# Substitutions in a nanobody designed against PleD

The target was the response regulator PleD.

Target sequence: MPSRDDILHAKILVVDDSADNVELMLEILREAGYTDVSSTMLPEQVCPMHRQHCYDLILLDLQMPGLNGFQVMKGLKEIEQGGYLPVLALTAQPSFKIAALEAGARDFISKPFDLLEVHKRIHNMLEVRLL

Starting nanobody, numbered sequentially along the chain: QVQLQESGGGLVQAGGSLRLSCAASGSLSSLNLVGWYRQAPGKQRELVAVIVSRRTNYADSVKGRFTISRDNAKNTVYLQMDSLRPEDTAVYYCNARNLRDDLLDYWGQGTQVTVSS

The predicted pose of the binder on its target:
């Protein structure tokens, strides 16, 4: 069973093309006690960064310009070769929920989201991931 | 146990302003997230505005019209609502919590805001 300290030291990547959203999520995670949180606003950097750093959880906004979030998830799944990686997908469109799960996300949260729900889902996903 | 009580709601015409207050029965200094949520009839509750530590953030639908603030000396959180629209009609709830301790999560009972055309 992972301890609370194991969960709080997990490697987390926040991916969103909005600086305001990134900064808010970083502040929430820092204030909740997570110590190893990185971010990118560039979806094309997600797979190279994951290949290099091996994140335990990726918070992925599906609605970004350029390389879309579904293509990012496909790339992540190829890196993992069927391995377990919790991806928490963030979307404003209900029609994306099923597609996100089919593309390999372990869970999703609709925008506008409740910050309590996001925080709790992050904790629960890491608890499972680190078993 | 901290109790939160909202005030300042009411009926206002579109384009008008209201200031909501959320008074706490105890210190807010250990609570690193304070915010306002709203719930319109038949809708899910949604975040309106939040302060996390020193950073503020707003829902897109209210950005530029609403301002959240806190006064730790008075143990009070405020929501200034300007340029109100009928779609802002909802029950508004105050929330204060500690992101490191799930037991420290407090909600007010809500205050009704009704914006008429």
């Amino acid at each position: 069973m992972p301890s609370r300290d194991d969960i709080l030291h997990a490697k987390i990547l926040v991916v969103d093309d909005s600086a305001d959203n990134v900064e808010l999520m970083l502040e929430i995670l820092r204030e909740a006690g997570y110590t190893d949180v990185s971010s990118t606003m560039l979806p094309e950097q997600v797979c190279p960064m994951h290949r290099q750093h091996c994140y335990d959880l990726i918070l992925l906004d599906l609605q970004m310009p350029g390389l879309n979030g579904f293509q990012v998830m496909k790339g992540l799944k190829e890196i993992e070769q069927g391995g377990y990686l919790p991806v928490l997908a963030l979307t404003a469109q209900p029609s994306f929920k099923i597609a996100a799960l089919e593309a390999g996300a372990r869970d999703f949260i609709s925008k506008p989201f409740d910050l309590l729900e996001v925080h709790k889902r992050i904790h629960n996903m890491l608890e499972v991931r680190l078993l | 146990q901290v109790q939160l009580q909202e005030s300042g709601g009411g009926l206002v015409q579109a384009g008008g302003s209201l200031r909501l207050s959320c008074a706490a029965s105890g210190s807010l200094s250990s609570l690193n997230l304070v915010g306002w949520y709203r719930q319109a009839p038949g809708k899910q509750r949604e975040l309106v505005a939040v302060i996390v530590s020193r950073r503020t953030n707003y829902a897109d639908s209210v950005k530029g019209r609403f301002t959240i603030s806190r006064d730790n000396a008075k143990n009070t959180v405020y929501l200034q609502m300007d340029s109100l629209r009928p779609e802002d009609t909802a029950v508004y709830y105050c929330n204060a919590r500690n992101l490191r301790d799930d037991l420290l999560d407090y909600w007010g009972q809500g205050t009704q805001v009704t914006v008429s055309s």

All structures and outcomes described here were computed, and none rests on a binding measurement.

## Design 1: R97Y

The binder's R97, in CDR3, lay against target L116. With tyrosine in its place, the modelled interface improved. Y97 kept the L116 contact, while binder Y37 gained a hydrogen bond to the backbone of target L115, and binder L33 and L47 reached target I28 and F113, respectively. An uncharged ring probably suited this leucine-rich patch better than arginine did. This design became the baseline.

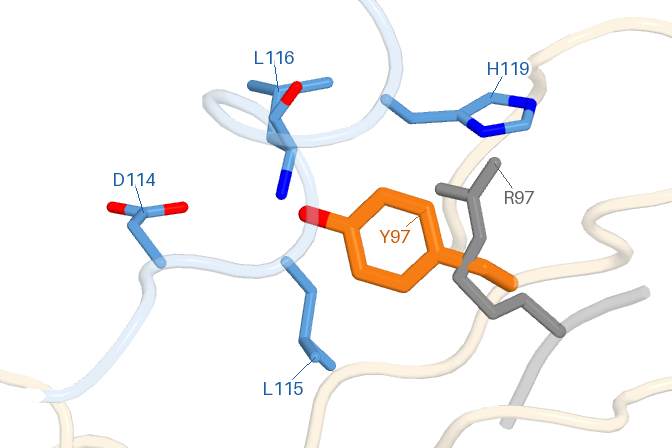
R97Y near target L115, L116 and H119, with the old side chain gray, the new one orange and target residues blue. These views use one predicted model apiece and draw its polar contacts as dashes; only those that persist from model to model count as bonds in the text.

## Design 2: N57F

In CDR2, N57 touched target L24 and was replaced by phenylalanine. The modelled interface improved, and the substitution was kept. F57 spread across E23, L24 and E27 on a target helix, suggesting that its broad ring covered both the leucine and the nonpolar stems of the glutamates. Binder E46 also met target P112, although the new L33 and L47 contacts disappeared, as did one between binder V50 and target L24.

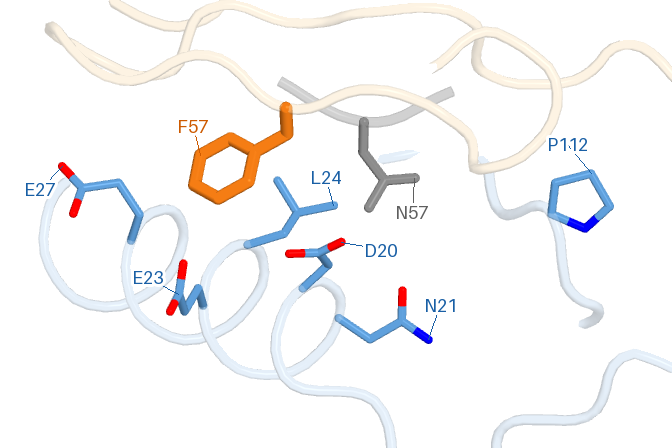
N57F beside target E23, L24 and E27.

## Design 3: S53G and D102M

S53 in CDR2, which rested against target E31, became glycine, and D102 in CDR3, which only grazed target K120, became methionine. Together they improved the modelled interface, and both entered the baseline. G53 hardly reached E31, whereas M102 lay along target H119, K120 and H123. Because the substitutions came together, neither could be credited alone.

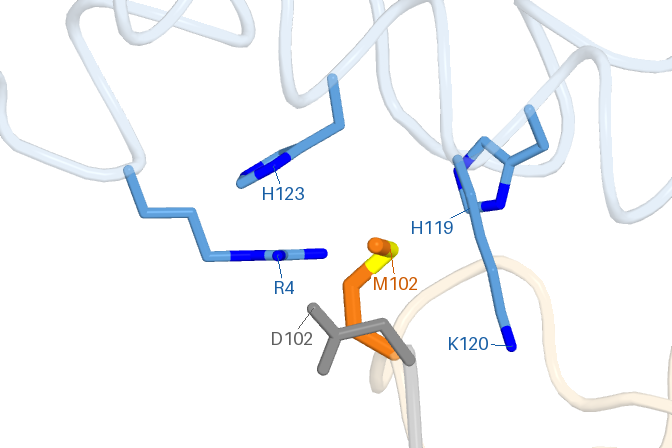
D102M near target H119, K120 and H123.

## Design 4: M102Q

Glutamine replaced the binder's M102, which had contacted target H119, K120 and H123. The modelled interface was essentially unchanged, and the baseline kept methionine. Q102 made no lasting contact with the target, so methionine's packing appeared dispensable. The preceding gain may instead have come from removing aspartate or from S53G.

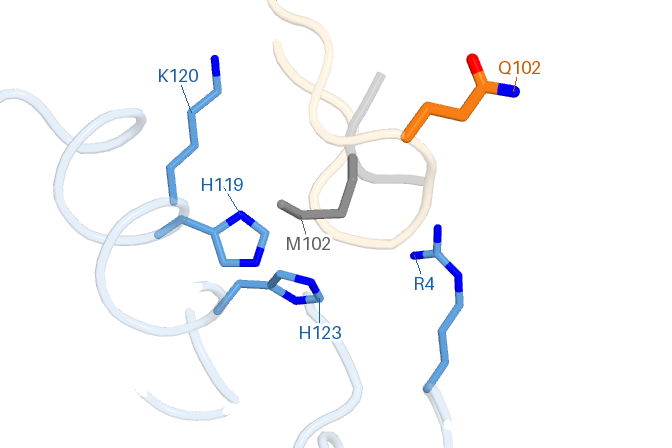
M102Q near target H119, K120 and H123.

## Design 5: M102I

The same methionine, lying along target H119, K120 and H123, was changed to isoleucine. This left the modelled interface about level with the baseline, which was retained. The shorter, branched I102 touched K120 and H123 but missed H119. Since methionine, glutamine and isoleucine fared alike, the position seemed tolerant of differences in shape and polarity.

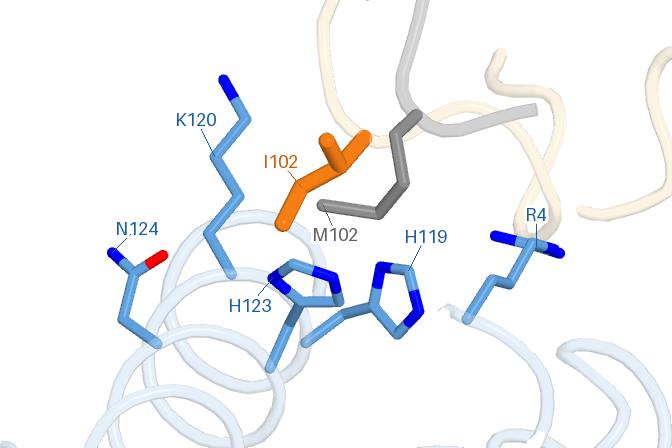
M102I near target H119, K120, H123 and N124.

## Design 6: V50A

V50 in CDR2, which sat against target L115, was shortened to alanine. The modelled interface held steady, and valine stayed in the baseline. A50 made only glancing contact with L115. Binder L33 and L47 also bordered that leucine and may have covered it well enough to make up for the smaller side chain.

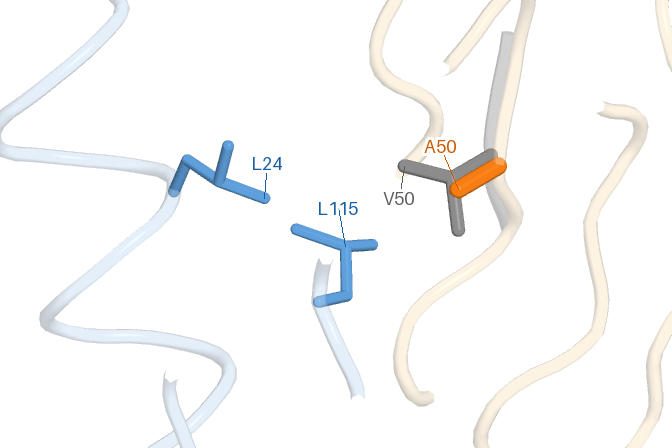
V50A with target L24 and L115.

## Design 7: F57K and L99S

Lysine replaced the binder's F57, which covered target E23, L24 and E27. Serine replaced L99 in CDR3, which nestled among target I28, E31, A32 and H119 and hydrogen-bonded to H119 through its backbone. The modelled interface deteriorated sharply, and the pair was discarded. The nanobody could no longer be placed reliably on the target, so no new contacts could be assigned. Exchanging large hydrophobic side chains for polar ones probably removed important packing, but the share of each substitution was unknown.

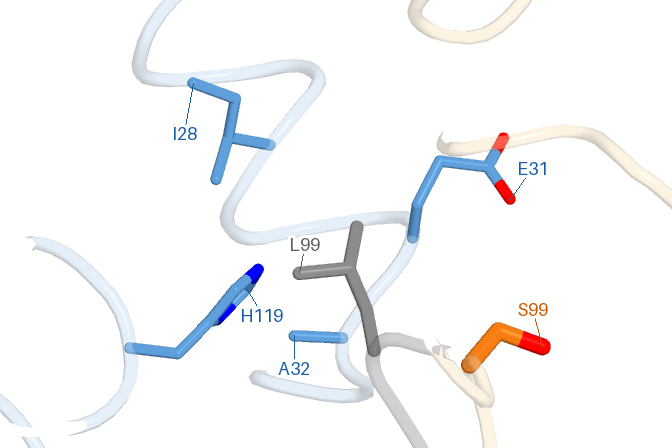
L99S with target I28, E31, A32 and H119.

## Design 8: N32K

N32 in CDR1 formed hydrogen bonds with the backbone and side chain of target E31. When it became lysine, the modelled interface deteriorated, so the baseline stood. K32 scarcely met E31, and the backbone hydrogen bond from binder L99 to target H119 was also lost. An opposite charge apparently could not replace the well-placed hydrogen bonds of a short amide.

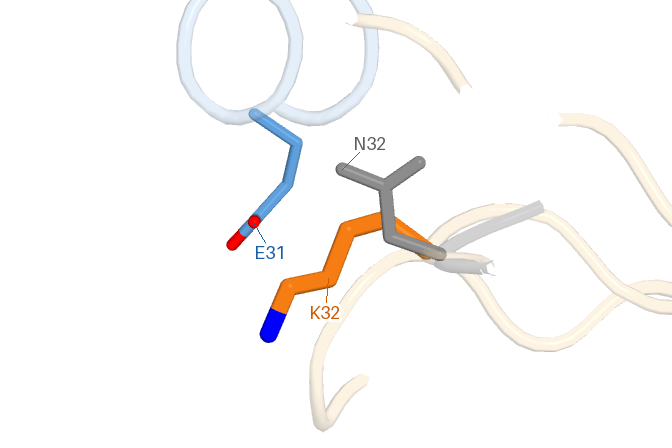
N32K beside target E31.

## Design 9: L31M

The binder's L31, in CDR1, had no consistent contact with the target and was changed to methionine. The modelled interface improved, making this design the baseline. M31 had no consistent contact either, although its neighbor N32 now fitted closely against target E31. An indirect effect on the loop was possible, but the contacts did not establish the cause.

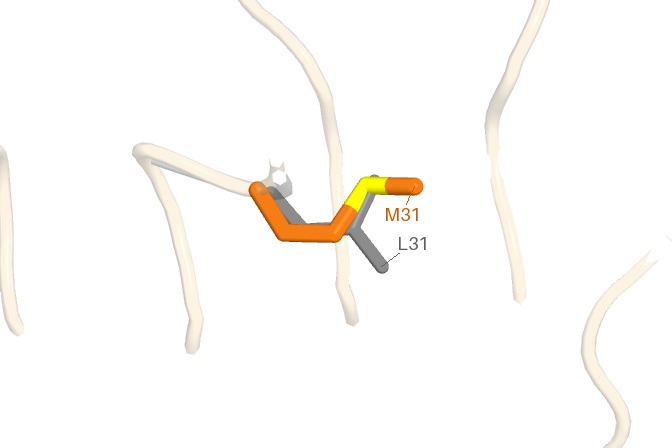
L31M, with no target residue close enough to be drawn.

## Design 10: N32Q

Glutamine was substituted for the binder's N32, which both pressed against target E31 and hydrogen-bonded to it. The modelled interface deteriorated, and asparagine was retained. Q32 still touched E31, but the hydrogen bonds were gone. Glutamine carries the same amide on a side chain one methylene longer, which probably put that group out of register with its partners.

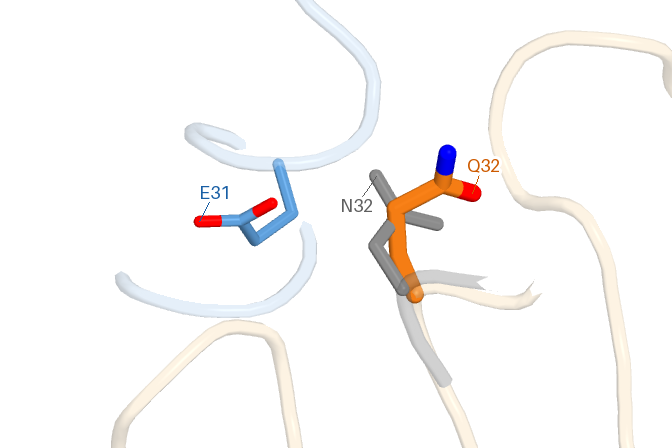
N32Q beside target E31.

## Design 11: N32G

Glycine at binder position 32 removed the side chain that engaged target E31. The result was a deterioration of the modelled interface, and the baseline was kept. G32 had no stable target contact, and binder V50 lost touch with target L115. A salt bridge appeared between binder R45 and target D114 but evidently did not compensate. As with lysine and glutamine, the missing hydrogen bonds to E31 were the likely cause.

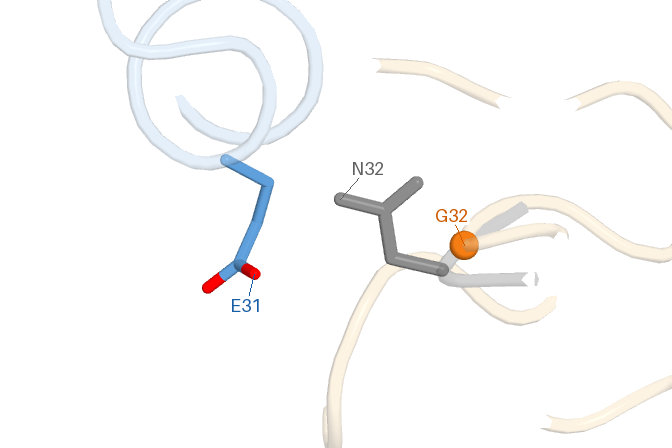
N32G beside target E31.

## Design 12: F57I

The binder's F57, spanning target E23, L24 and E27, was exchanged for isoleucine. The modelled interface deteriorated severely, and the substitution was dropped. I57 reached only L24, and the hydrogen bonds from binder Y37 to target L115 and from binder Y97 to target H119, both present in the baseline, disappeared. Binder R55 gained packing with target E23, and binder R54 gained a backbone hydrogen bond to target E27 but approached the like-charged target R30. Hydrophobicity alone thus seemed insufficient at position 57, where the reach and flat face of the ring probably helped seat the whole nanobody.

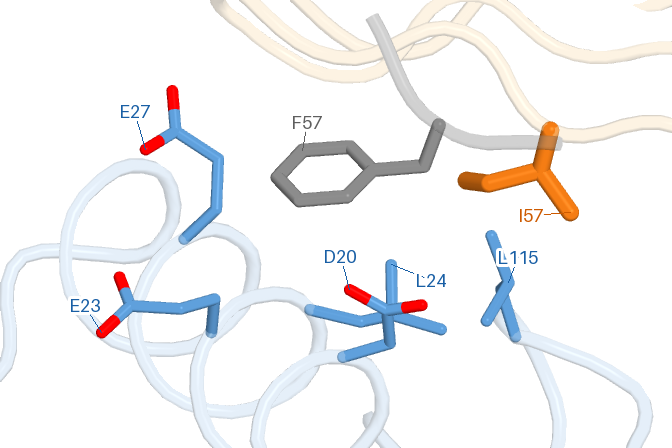
F57I beside target E23, L24 and E27.

## Design 13: G53H and R55H

Histidine replaced both G53, which brushed target E31, and its CDR2 neighbor R55, which formed a salt bridge with target E23 and leaned on target E27. With this pair the modelled interface deteriorated, and neither was carried forward. H53 lay against E31, while binder N32 lost its packing there. H55 kept the E27 contact but not the salt bridge. Loss of the charge pair, crowding around E31, or both could have been responsible.

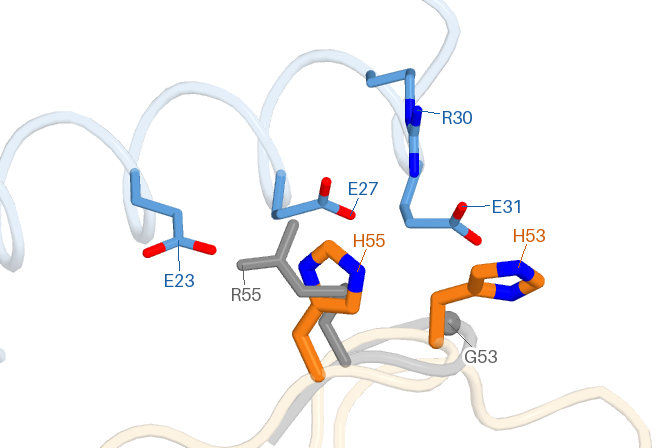
G53H and R55H near target E23, E27, R30 and E31.

## Design 14: Y97R

The binder's Y97, which contacted target L116 and H119 and hydrogen-bonded to the latter, was returned to arginine. The modelled interface deteriorated, so tyrosine remained. R97 touched only L116. Binder L33 lost its contact with target L115, and binder Y37 lost its hydrogen bond to that residue's backbone, although binder R45 paired with target D114. The result mirrored the first design, suggesting that tyrosine helped position its neighbors around L115.

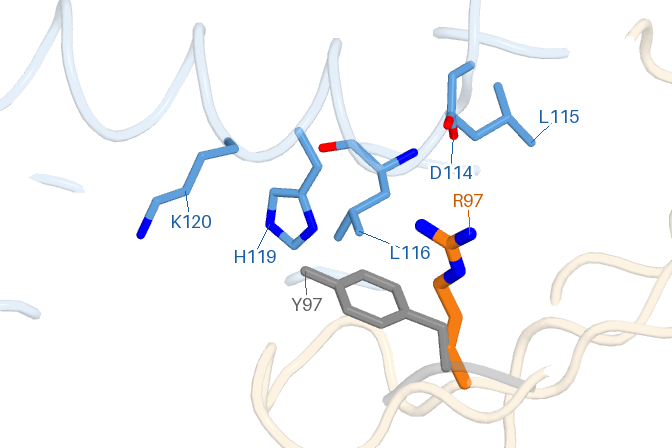
Y97R near target D114, L115, L116 and H119.

## Design 15: N32T and R100G

The binder's N32, hydrogen-bonded to target E31, became threonine, and R100 in CDR3 became glycine. R100 had touched target A32, hydrogen-bonded to the backbone of E31 and used its own backbone to bond with target R4. The modelled interface deteriorated, and the baseline stood. T32 and G100 each merely skimmed E31. Lost hydrogen bonding probably explained the decline, but the effects of the two substitutions could not be separated.

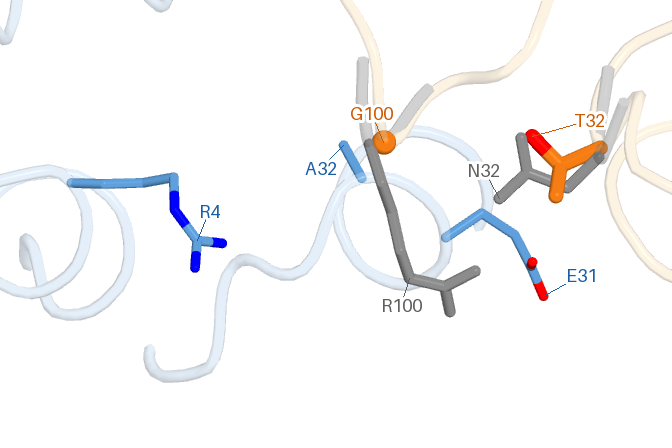
N32T and R100G near target R4, E31 and A32.

## The combination of L31M, S53G, N57F, R97Y and D102M

Design 9, carrying these five substitutions, was the best overall. Its modelled interface was greatly improved over that of the starting nanobody and was predicted with confidence.

Final sequence: QVQLQESGGGLVQAGGSLRLSCAASGSLSSMNLVGWYRQAPGKQRELVAVIVGRRTFYADSVKGRFTISRDNAKNTVYLQMDSLRPEDTAVYYCNAYNLRDMLLDYWGQGTQVTVSS

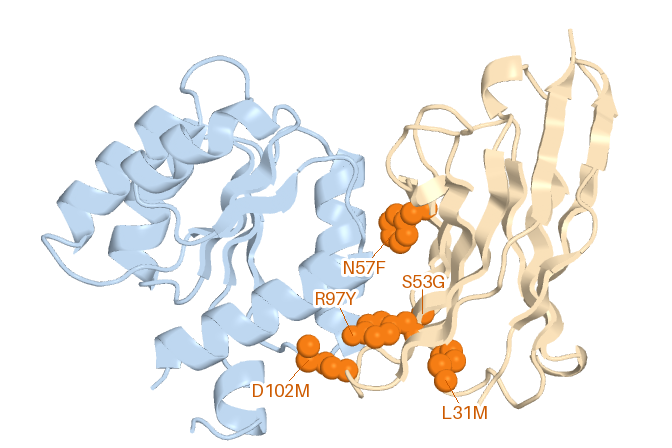
The whole final complex, with the target pale blue, the binder pale orange and side chains that differ from the start as orange spheres.

## What the predictions favored against PleD

The predictions favored aromatic side chains at two binder positions: phenylalanine at 57, across target E23, L24 and E27, and tyrosine at 97, against target L116 and H119. They also favored asparagine at 32, the only residue tried there that hydrogen-bonded to target E31. Around target L115, binder L33, L47 and V50 supplied nonpolar contacts and Y37 a hydrogen bond.

Keeping the binder's hydrophobic L99, salt-bridging R55 and hydrogen-bonding R100 also appeared preferable, although each was changed only as part of a pair. Methionine at binder position 31 helped for no clear reason, while position 50 tolerated alanine and position 102 accepted glutamine or isoleucine.

The predictions argued against lengthening or removing the binder's side chain at 32 and against arginine at 97. Most strongly, they disfavored trading the ring at 57 for isoleucine or making positions 57 and 99 polar together.